# Binder design against an Aeromicrobium helix-turn-helix protein

The target was a helix-turn-helix domain-containing protein from an unclassified Aeromicrobium.

Target sequence: MAATEPVDEARSDRVALIELGQRVAARRAELGLSLATVAEAVGVHHSTLSRLERGQQDLGASHLPLLAEALGVEVGDLFSSSGFADHSE

Starting minibinder sequence: MRRRRFRRRYRRLYRRFLRRIRRYFRRYGPSRRAARERYAFRLIIENTPFTDEQLENFSRYFMYVLRR

A model of the two together, with the target as the first chain:
Amino acid sequence: MAATEPVDEARSDRVALIELGQRVAARRAELGLSLATVAEAVGVHHSTLSRLERGQQDLGASHLPLLAEALGVEVGDLFSSSGFADHSE
Amino acid sequence: MRRRRFRRRYRRLYRRFLRRIRRYFRRYGPSRRAARERYAFRLIIENTPFTDEQLENFSRYFMYVLRR
């Protein structure tokens, strides 16, 4: 028997972390920025940013404005459902 | 006009988060990190024109952060 329904509803908080990481990775790649460059702007070690992009690490509220600034977006854009890939111009 | 309706829903969500933040403090005591995060949270809320969708997603993320 094949279950076609996703189970993301049971892990909604974890999904929020993973989605943020995916958006950050996509935007950073679009801008051609290194992990080290963005991490320095945010004030974290580049390994922390790498783990965030893979959905393995969160950033606290104090780092989010700096992350948005480094990626050339607003803080709210980090949390849009459509993500940055739809705005890759 | 739109401000009043939007702020009403916004207030309820924000109060729920404040309640969770207070519970978090009681578990771990008042710390400089917790105070810094609360201040940063307030600055984001006051300076970011979130859509309703964005605020909900931000709220889920922050709940995850506090739950850890």
């Amino acid at each position: 028997m094949a279950a076609t329904e996703p189970v993301d509803e049971a892990r909604s908080d974890r999904v929020a972390l993973i989605e943020l990481g995916q958006r950050v990775a996509a935007r950073r790649a679009e801008l051609g920025l290194s992990l080290a460059t963005v991490a320095e702007a945010v004030g974290v070690h580049h390994s922390t940013l790498s783990r965030l992009e893979r959905g393995q690490q969160d950033l606290g509220a104090s780092h989010l404005p700096l992350l948005a600034e480094a990626l050339g977006v607003e803080v709210g854009d980090l949390f849009s459902s459509s993500g940055f890939a739809d705005h890759s111009e | 006009m739109r401000r009043r309706r939007f702020r009403r829903r916004y207030r309820r969500l924000y109060r729920r988060f404040l309640r969770r933040i207070r519970r978090y403090f009681r578990r771990y005591g008042p710390s400089r990190r917790a105070a810094r995060e609360r201040y940063a949270f307030r600055l984001i809320i006051e300076n970011t024109p979130f859509t309703d969708e964005q605020l909900e997603n931000f709220s889920r993320y922050f709940m995850y952060v506090l739950r850890r």

All structures and effects on binding described here came from computational prediction, not from laboratory measurement.

## Step 1: E37T and Y64E

With E37T and Y64E, predicted binding held about level. In the binder's second helix, Thr37 lost Glu37's contact with target Gly60 and its hydrogen bond to the backbone of target Ala61. In the third helix, Glu64 still lay against target Asp13, Arg14 and Leu17. New salt bridges, from binder Arg20 to target Asp13 and binder Arg23 to target Glu9, may have offset the loss. The starting design remained the template, the best design so far and the basis for the next step.

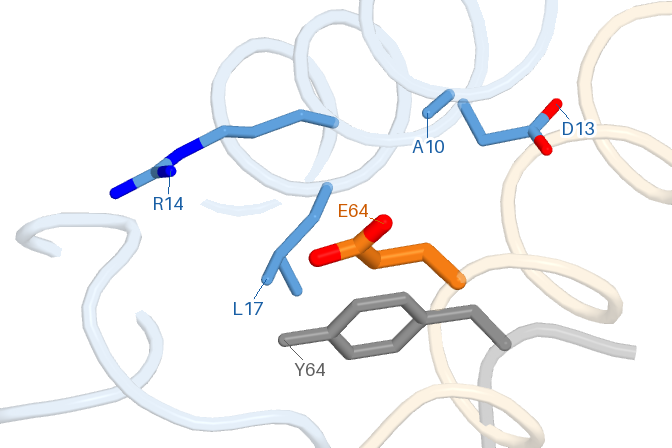
Y64E beside target Asp13, Arg14 and Leu17, with the old side chain gray, the new one orange and target residues blue. In every panel, a dashed line is a polar contact in that particular model; a bond that most other predictions lack is treated as absent in the text.

## Step 2: F50Y and R60F

F50Y and R60F diminished predicted affinity versus the template and were dropped. Binder Phe50, in a loop, had rested against target Val75 and Gly76, whereas Tyr50 only grazed Gly76, perhaps because a hydroxyl suited this nonpolar patch poorly. Binder Phe60, in the third helix, settled against target Ser12, while binder Arg68 lost its salt bridge to target Asp58.

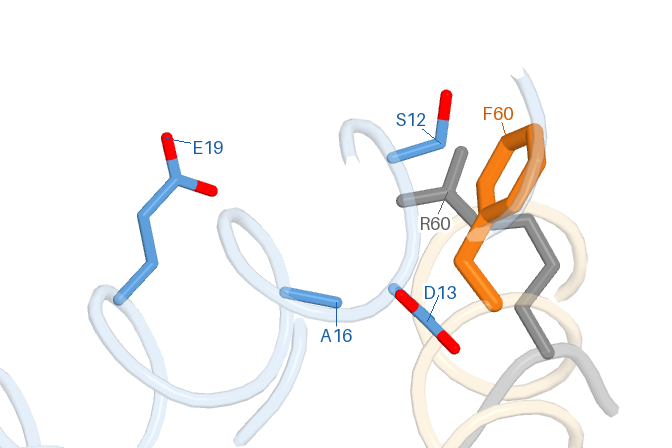
R60F beside target Ser12, Asp13, Ala16 and Glu19.

## Step 3: F58A and R60Y

Relative to the template, F58A and R60Y made the predicted interaction stronger, and both were carried forward. In the binder's third helix, Ala58 kept Phe58's contact with target Phe79 but no longer reached Leu64. Binder Tyr60 lay against target Ser12, which Arg60 had only brushed. Binder Ile44 also reached target Val75, and binder Gln54 gained a hydrogen bond to target Asp77. Removing a bulky ring may have let the helices settle differently, though neither replacement was tested alone.

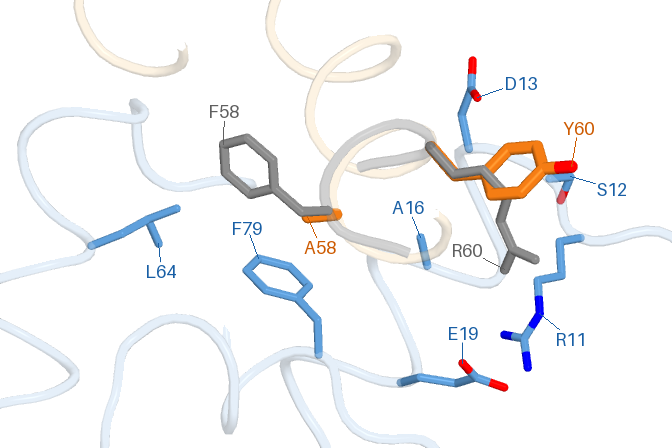
R60Y and F58A with target Ser12, Asp13, Ala16, Leu64 and Phe79.

## Step 4: E37S and E53Q

Following E37S and E53Q, the modelled complex was far less stable, and the template stood. Binder Ser37 lost the hydrogen bond to the backbone of target Ala61. In the binder's third helix, Gln53 still touched target Ser81 but lacked Glu53's hydrogen bond. Both replacements removed a carboxylate, a strong hydrogen bond acceptor, which probably contributed.

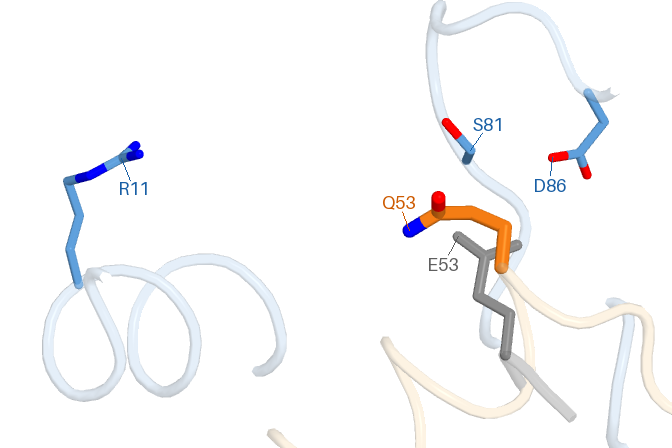
E53Q beside target Arg11, Ser81 and Asp86.

## Step 5: F50N and R68G

With F50N and R68G, predicted binding worsened sharply, so neither was kept. The binder's small, polar Asn50 lost target Val75 and scarcely met Gly76. At the binder's C-terminus, Gly68 had no side chain to continue the salt bridge with target Asp58. Either the nonpolar contact or the charge pair could have been the greater loss.

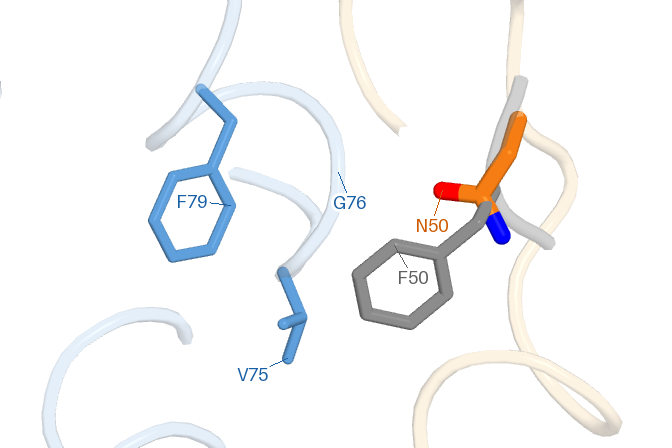
F50N beside target Val75, Gly76 and Phe79.

## Step 6: Y61L and Y64R

Y61L and Y64R left predicted affinity far below the template's and were discarded. In the binder's third helix, Tyr61 had touched target Leu17, Leu20, Asp58 and Phe79 while hydrogen bonding to the Leu59 backbone. Binder Tyr64 had covered target Asp13, Leu17 and Asp58. The variant could not be placed reliably, so its contacts were unknown, but leucine offered neither tyrosine's reach nor its hydroxyl.

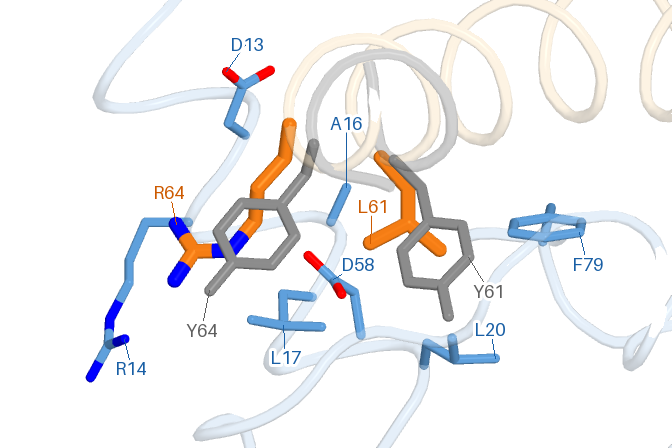
Y61L and Y64R with target Asp13, Leu17, Leu20, Asp58 and Phe79.

## Step 7: I44Q and F50L

Relative to the template, I44Q and F50L made the predicted interaction far weaker and were set aside. Binder Ile44, in the second helix, had touched target Ala61, Pro65 and Val75, sharing Val75 with binder Phe50. No trustworthy bound arrangement emerged. A polar amide and a smaller loop residue plausibly covered this hydrophobic surface less well.

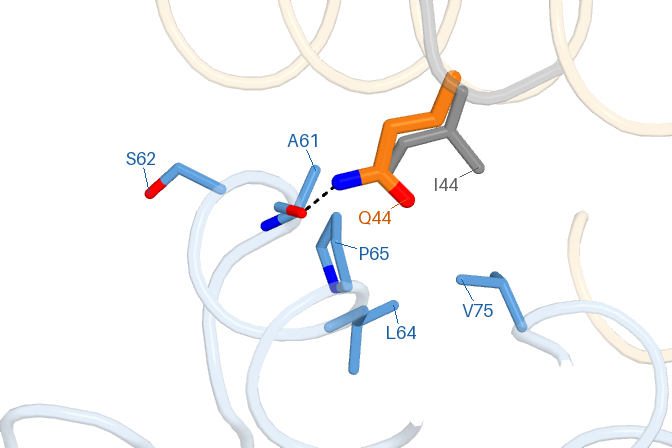
I44Q beside target Ala61, Leu64, Pro65 and Val75.

## Step 8: E37M and N57K

Following E37M and N57K, the complex was predicted to be much less stable, and the template was unchanged. Binder Glu37 and third-helix Asn57 had hydrogen bonded to the target backbone at Ala61 and Phe79, respectively. The variant's position was uncertain, but nonpolar methionine and long, charged lysine seemed unlikely to reproduce those bonds.

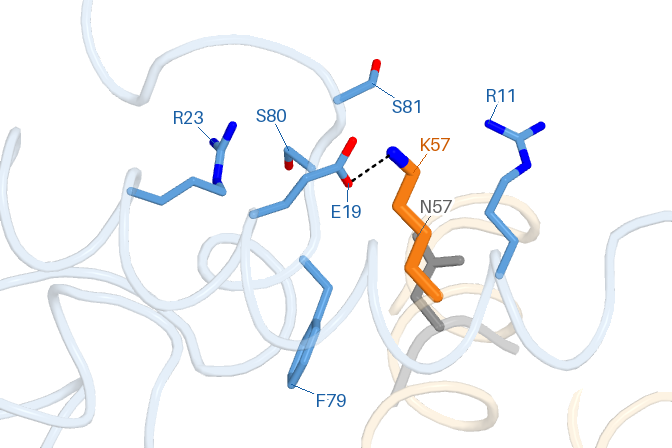
N57K beside target Arg23, Phe79, Ser80 and Ser81.

## Step 9: Q54S and R68K

With Q54S and R68K, predicted binding worsened, and the pair was dropped. In the binder's third helix, Gln54 had hydrogen bonded to target Asp77, Ser80 and the Gly76 backbone. Ser54 touched target Phe79 and Ser80 but made none of those bonds, presumably for lack of length. Binder Lys68 preserved the salt bridge to target Asp58 without arginine's close packing.

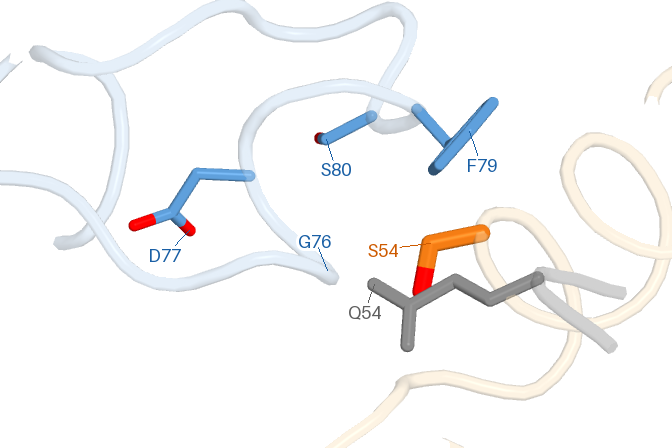
Q54S beside target Gly76, Asp77, Phe79 and Ser80.

## Step 10: I44A and E53L

I44A and E53L lowered predicted affinity versus the template and were not kept. Binder Ala44 retained target Pro65 but lost Ala61 and Val75, while binder Leu53 gave up the hydrogen bond to target Ser81. Added contacts, including binder Phe41 with target Ala61, apparently did not compensate.

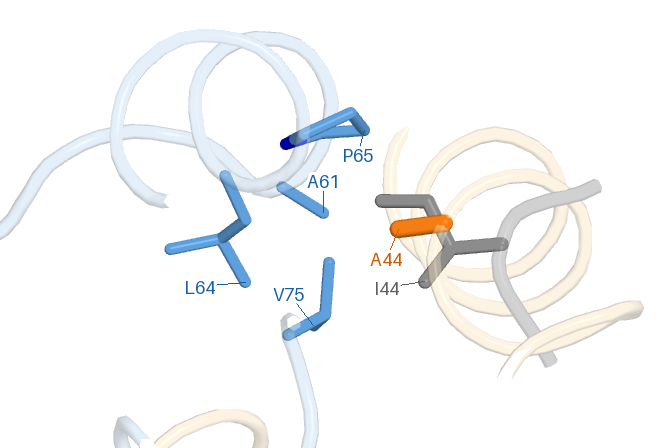
I44A beside target Ala61, Leu64, Pro65 and Val75.

## Step 11: E37L and I44L

Relative to the template, E37L and I44L made the computed interaction weaker and were discarded. Binder Leu37 made no lasting contact, and binder Leu44 kept only target Val75, suggesting that shape mattered there as well as hydrophobicity. The salt bridges from step 1 reappeared, so they did not guarantee a gain.

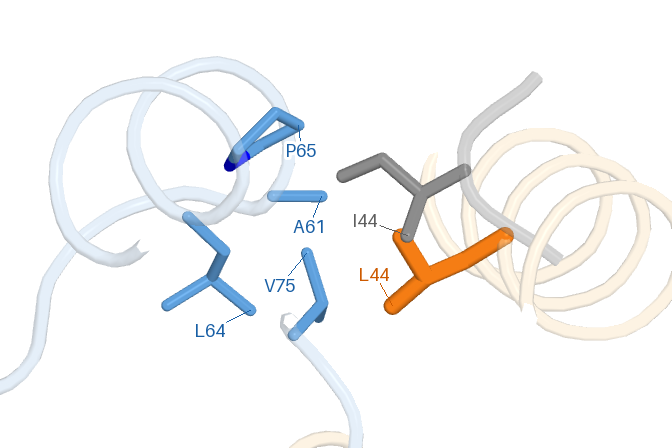
I44L beside target Ala61, Leu64, Pro65 and Val75.

## Step 12: E37F and Y61W

Following E37F and Y61W, the modelled complex was far less stable, and the template stayed. The replacements removed the binder side chains that had hydrogen bonded to the target backbone at Ala61 and Leu59. Tryptophan may also have been too bulky beside target Leu17, Leu20 and Phe79, though there was no dependable placement to confirm this.

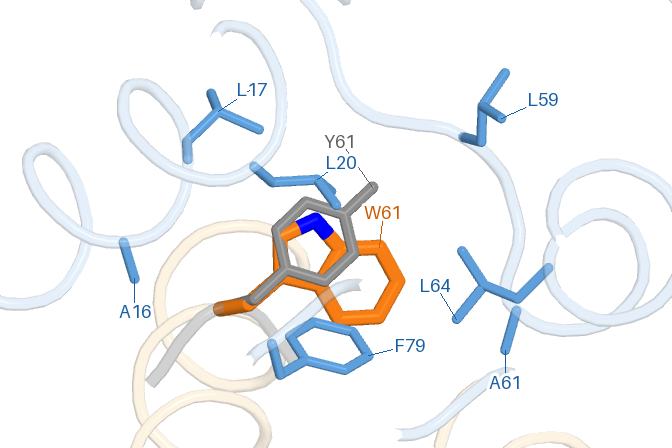
Y61W beside target Leu17, Leu20, Leu59 and Phe79.

## Step 13: L13I and N47V

With L13I and N47V, predicted binding improved greatly, and this variant became the template. Neither binder position, 13 in the first helix or 47 in the second, touched the target consistently before or after. Elsewhere, binder Arg20 and Arg23 formed salt bridges with target Asp13 and Glu9, respectively, and binder Gln54 met target Phe79. Binder Ala40 eased away from target Ala61 and Ser62, and binder Ile44 left target Val75. The contacts did not explain so large a gain; better packing within the binder was one possibility.

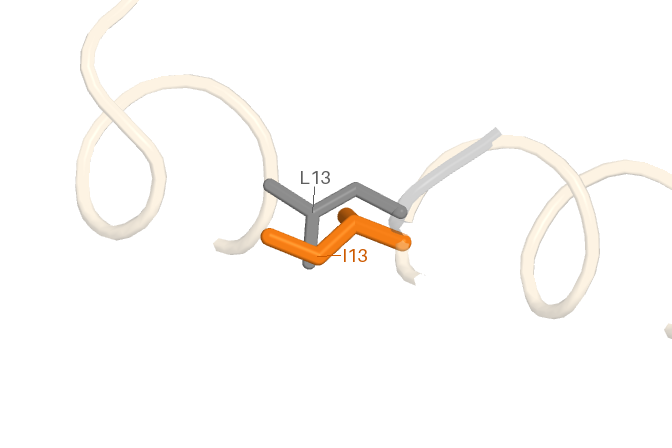
L13I, with no target residue near enough to be drawn.

## Step 14: A40D and F62I

A40D and F62I greatly diminished predicted affinity versus the new template and were dropped. Binder Asp40, like Ala40, only skimmed target Ala61 and Ser62, but a charge there may have been costly to shield from water. In the binder's third helix, Ile62 kept Phe62's contact with target Ala61 but lost Leu64. The salt bridges gained in step 13 also disappeared.

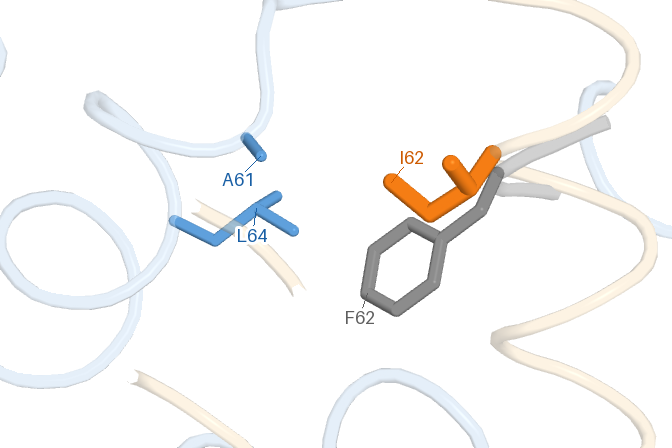
F62I beside target Ala61 and Leu64.

## Step 15: E37I and Y60N

Relative to the template, E37I and Y60N made the predicted interaction much weaker, so neither was kept. Binder Ile37 lost target Gly60 and Ala61, and binder Ile44 also parted from target Ala61. Binder Asn60 still touched target Ser12 and added Asp13. The lost contacts pointed to the second helix, although removing the tyrosine ring could also have mattered.

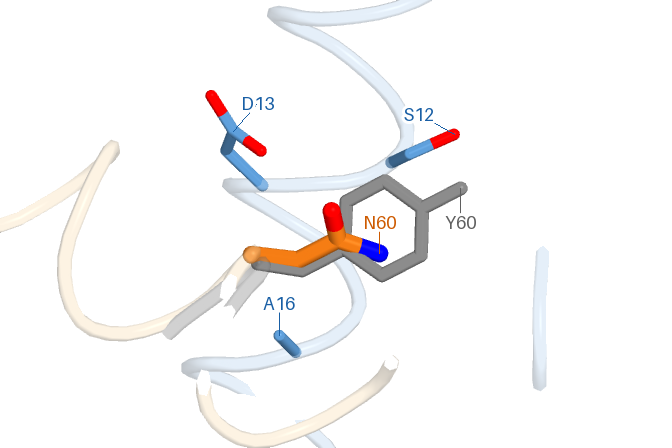
Y60N beside target Ser12, Asp13 and Ala16.

## Step 16: E46L and P49N

Following E46L and P49N, the computed complex was far less stable, and the template stood. In the binder's second helix, Leu46 reached target Pro65 and Val75, which Glu46 had not, but binder Arg20 lost its salt bridge to target Glu9. Binder position 49 had no regular contact in either form, so losing proline's rigidity may have loosened its loop.

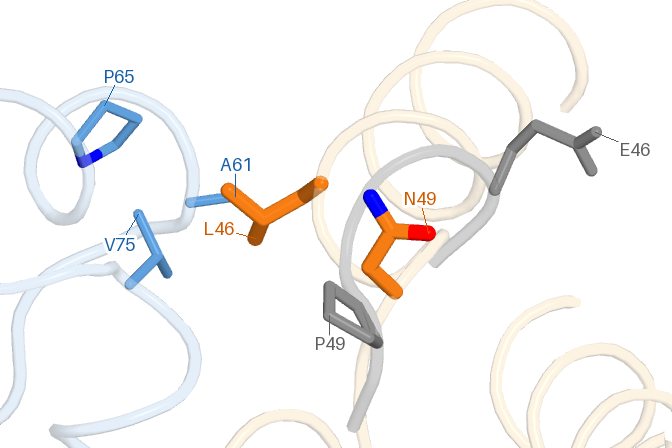
E46L and P49N with target Ala61, Pro65 and Val75, the old binder overlaid on the new pose.

## Step 17: F6L and F17H

With F6L and F17H, predicted binding worsened greatly, and both were discarded. These positions in the binder's first helix had no persistent target contact before or after, yet binder Arg20 lost its packing against target Glu9 and its salt bridge to Asp13. The phenylalanines may have helped hold that helix in place.

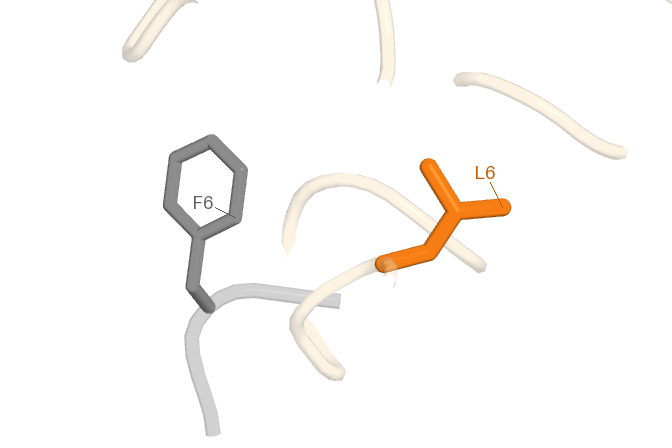
F6L, with the old binder overlaid on the new pose and no target residue near enough to be drawn.

## Step 18: E37Y and Q54Y

E37Y and Q54Y left predicted affinity far below the template's and were not adopted. Binder Glu37 had hydrogen bonded to target Ala61, and binder Gln54 to target Gly76 and Ser80. Bulky rings may have fitted poorly so near the target backbone, but the variant's placement was too uncertain to tell.

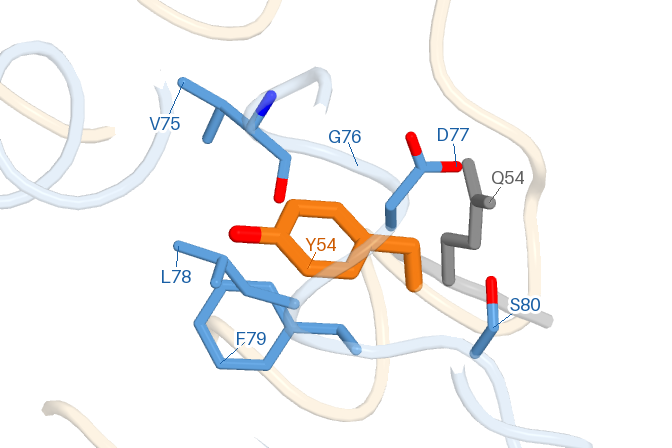
Q54Y beside target Gly76, Asp77, Phe79 and Ser80, the variant overlaid on the earlier design's pose.

## The resulting design

The best design was the template from step 13, which carried L13I, N47V, F58A and R60Y. It was predicted to bind far better than the start, with a confidently modelled interface.

Final sequence: MRRRRFRRRYRRIYRRFLRRIRRYFRRYGPSRRAARERYAFRLIIEVTPFTDEQLENASYYFMYVLRR

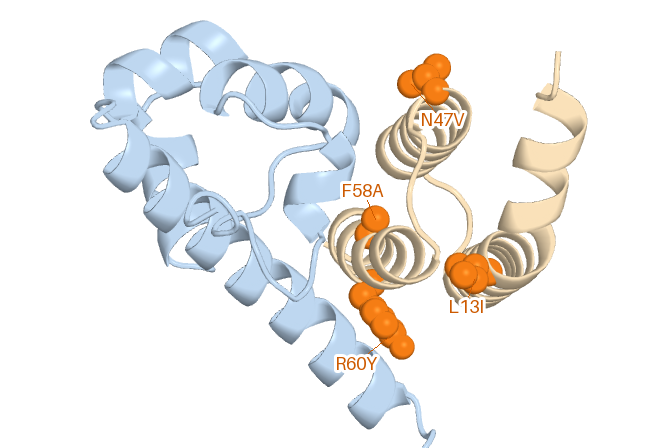
The whole final complex, with the target pale blue, the binder pale orange and side chains that differ from the start as orange spheres.

## What the predictions favored

Replacements always came in pairs, so preferences at single positions remained inferences. The predictions favored a hydrophobic center built on binder Tyr61, which lay among target Leu17, Leu20, Leu64 and Phe79 and bonded to the Leu59 backbone. Beside it, they favored branched Ile44 and aromatic Phe50 and Phe62 on the binder, covering target Ala61, Leu64 and Gly76. A small residue at binder position 58 did well together with tyrosine at 60.

Around this center, they favored polar binder side chains with the reach to form hydrogen bonds: Glu37 to target Ala61, Glu53 to target Ser81, Gln54 to target Gly76 and Ser80, and Asn57 to target Phe79. Binder Arg20, Arg23, Arg67 and Arg68 complemented the target's acidic Glu9, Asp13 and Asp58. Away from the interface, the best design combined binder Ile13 and Val47 with the original Phe6, Phe17 and Pro49.

The predictions argued against replacing binder Ile44, Phe50 or Tyr61, even with similar residues, and against trading hydrogen-bonding side chains for shorter, bulkier or nonpolar ones. Loss of binder Glu37 was tolerated only when threonine came with Y64E, so glutamate remained the favored choice there.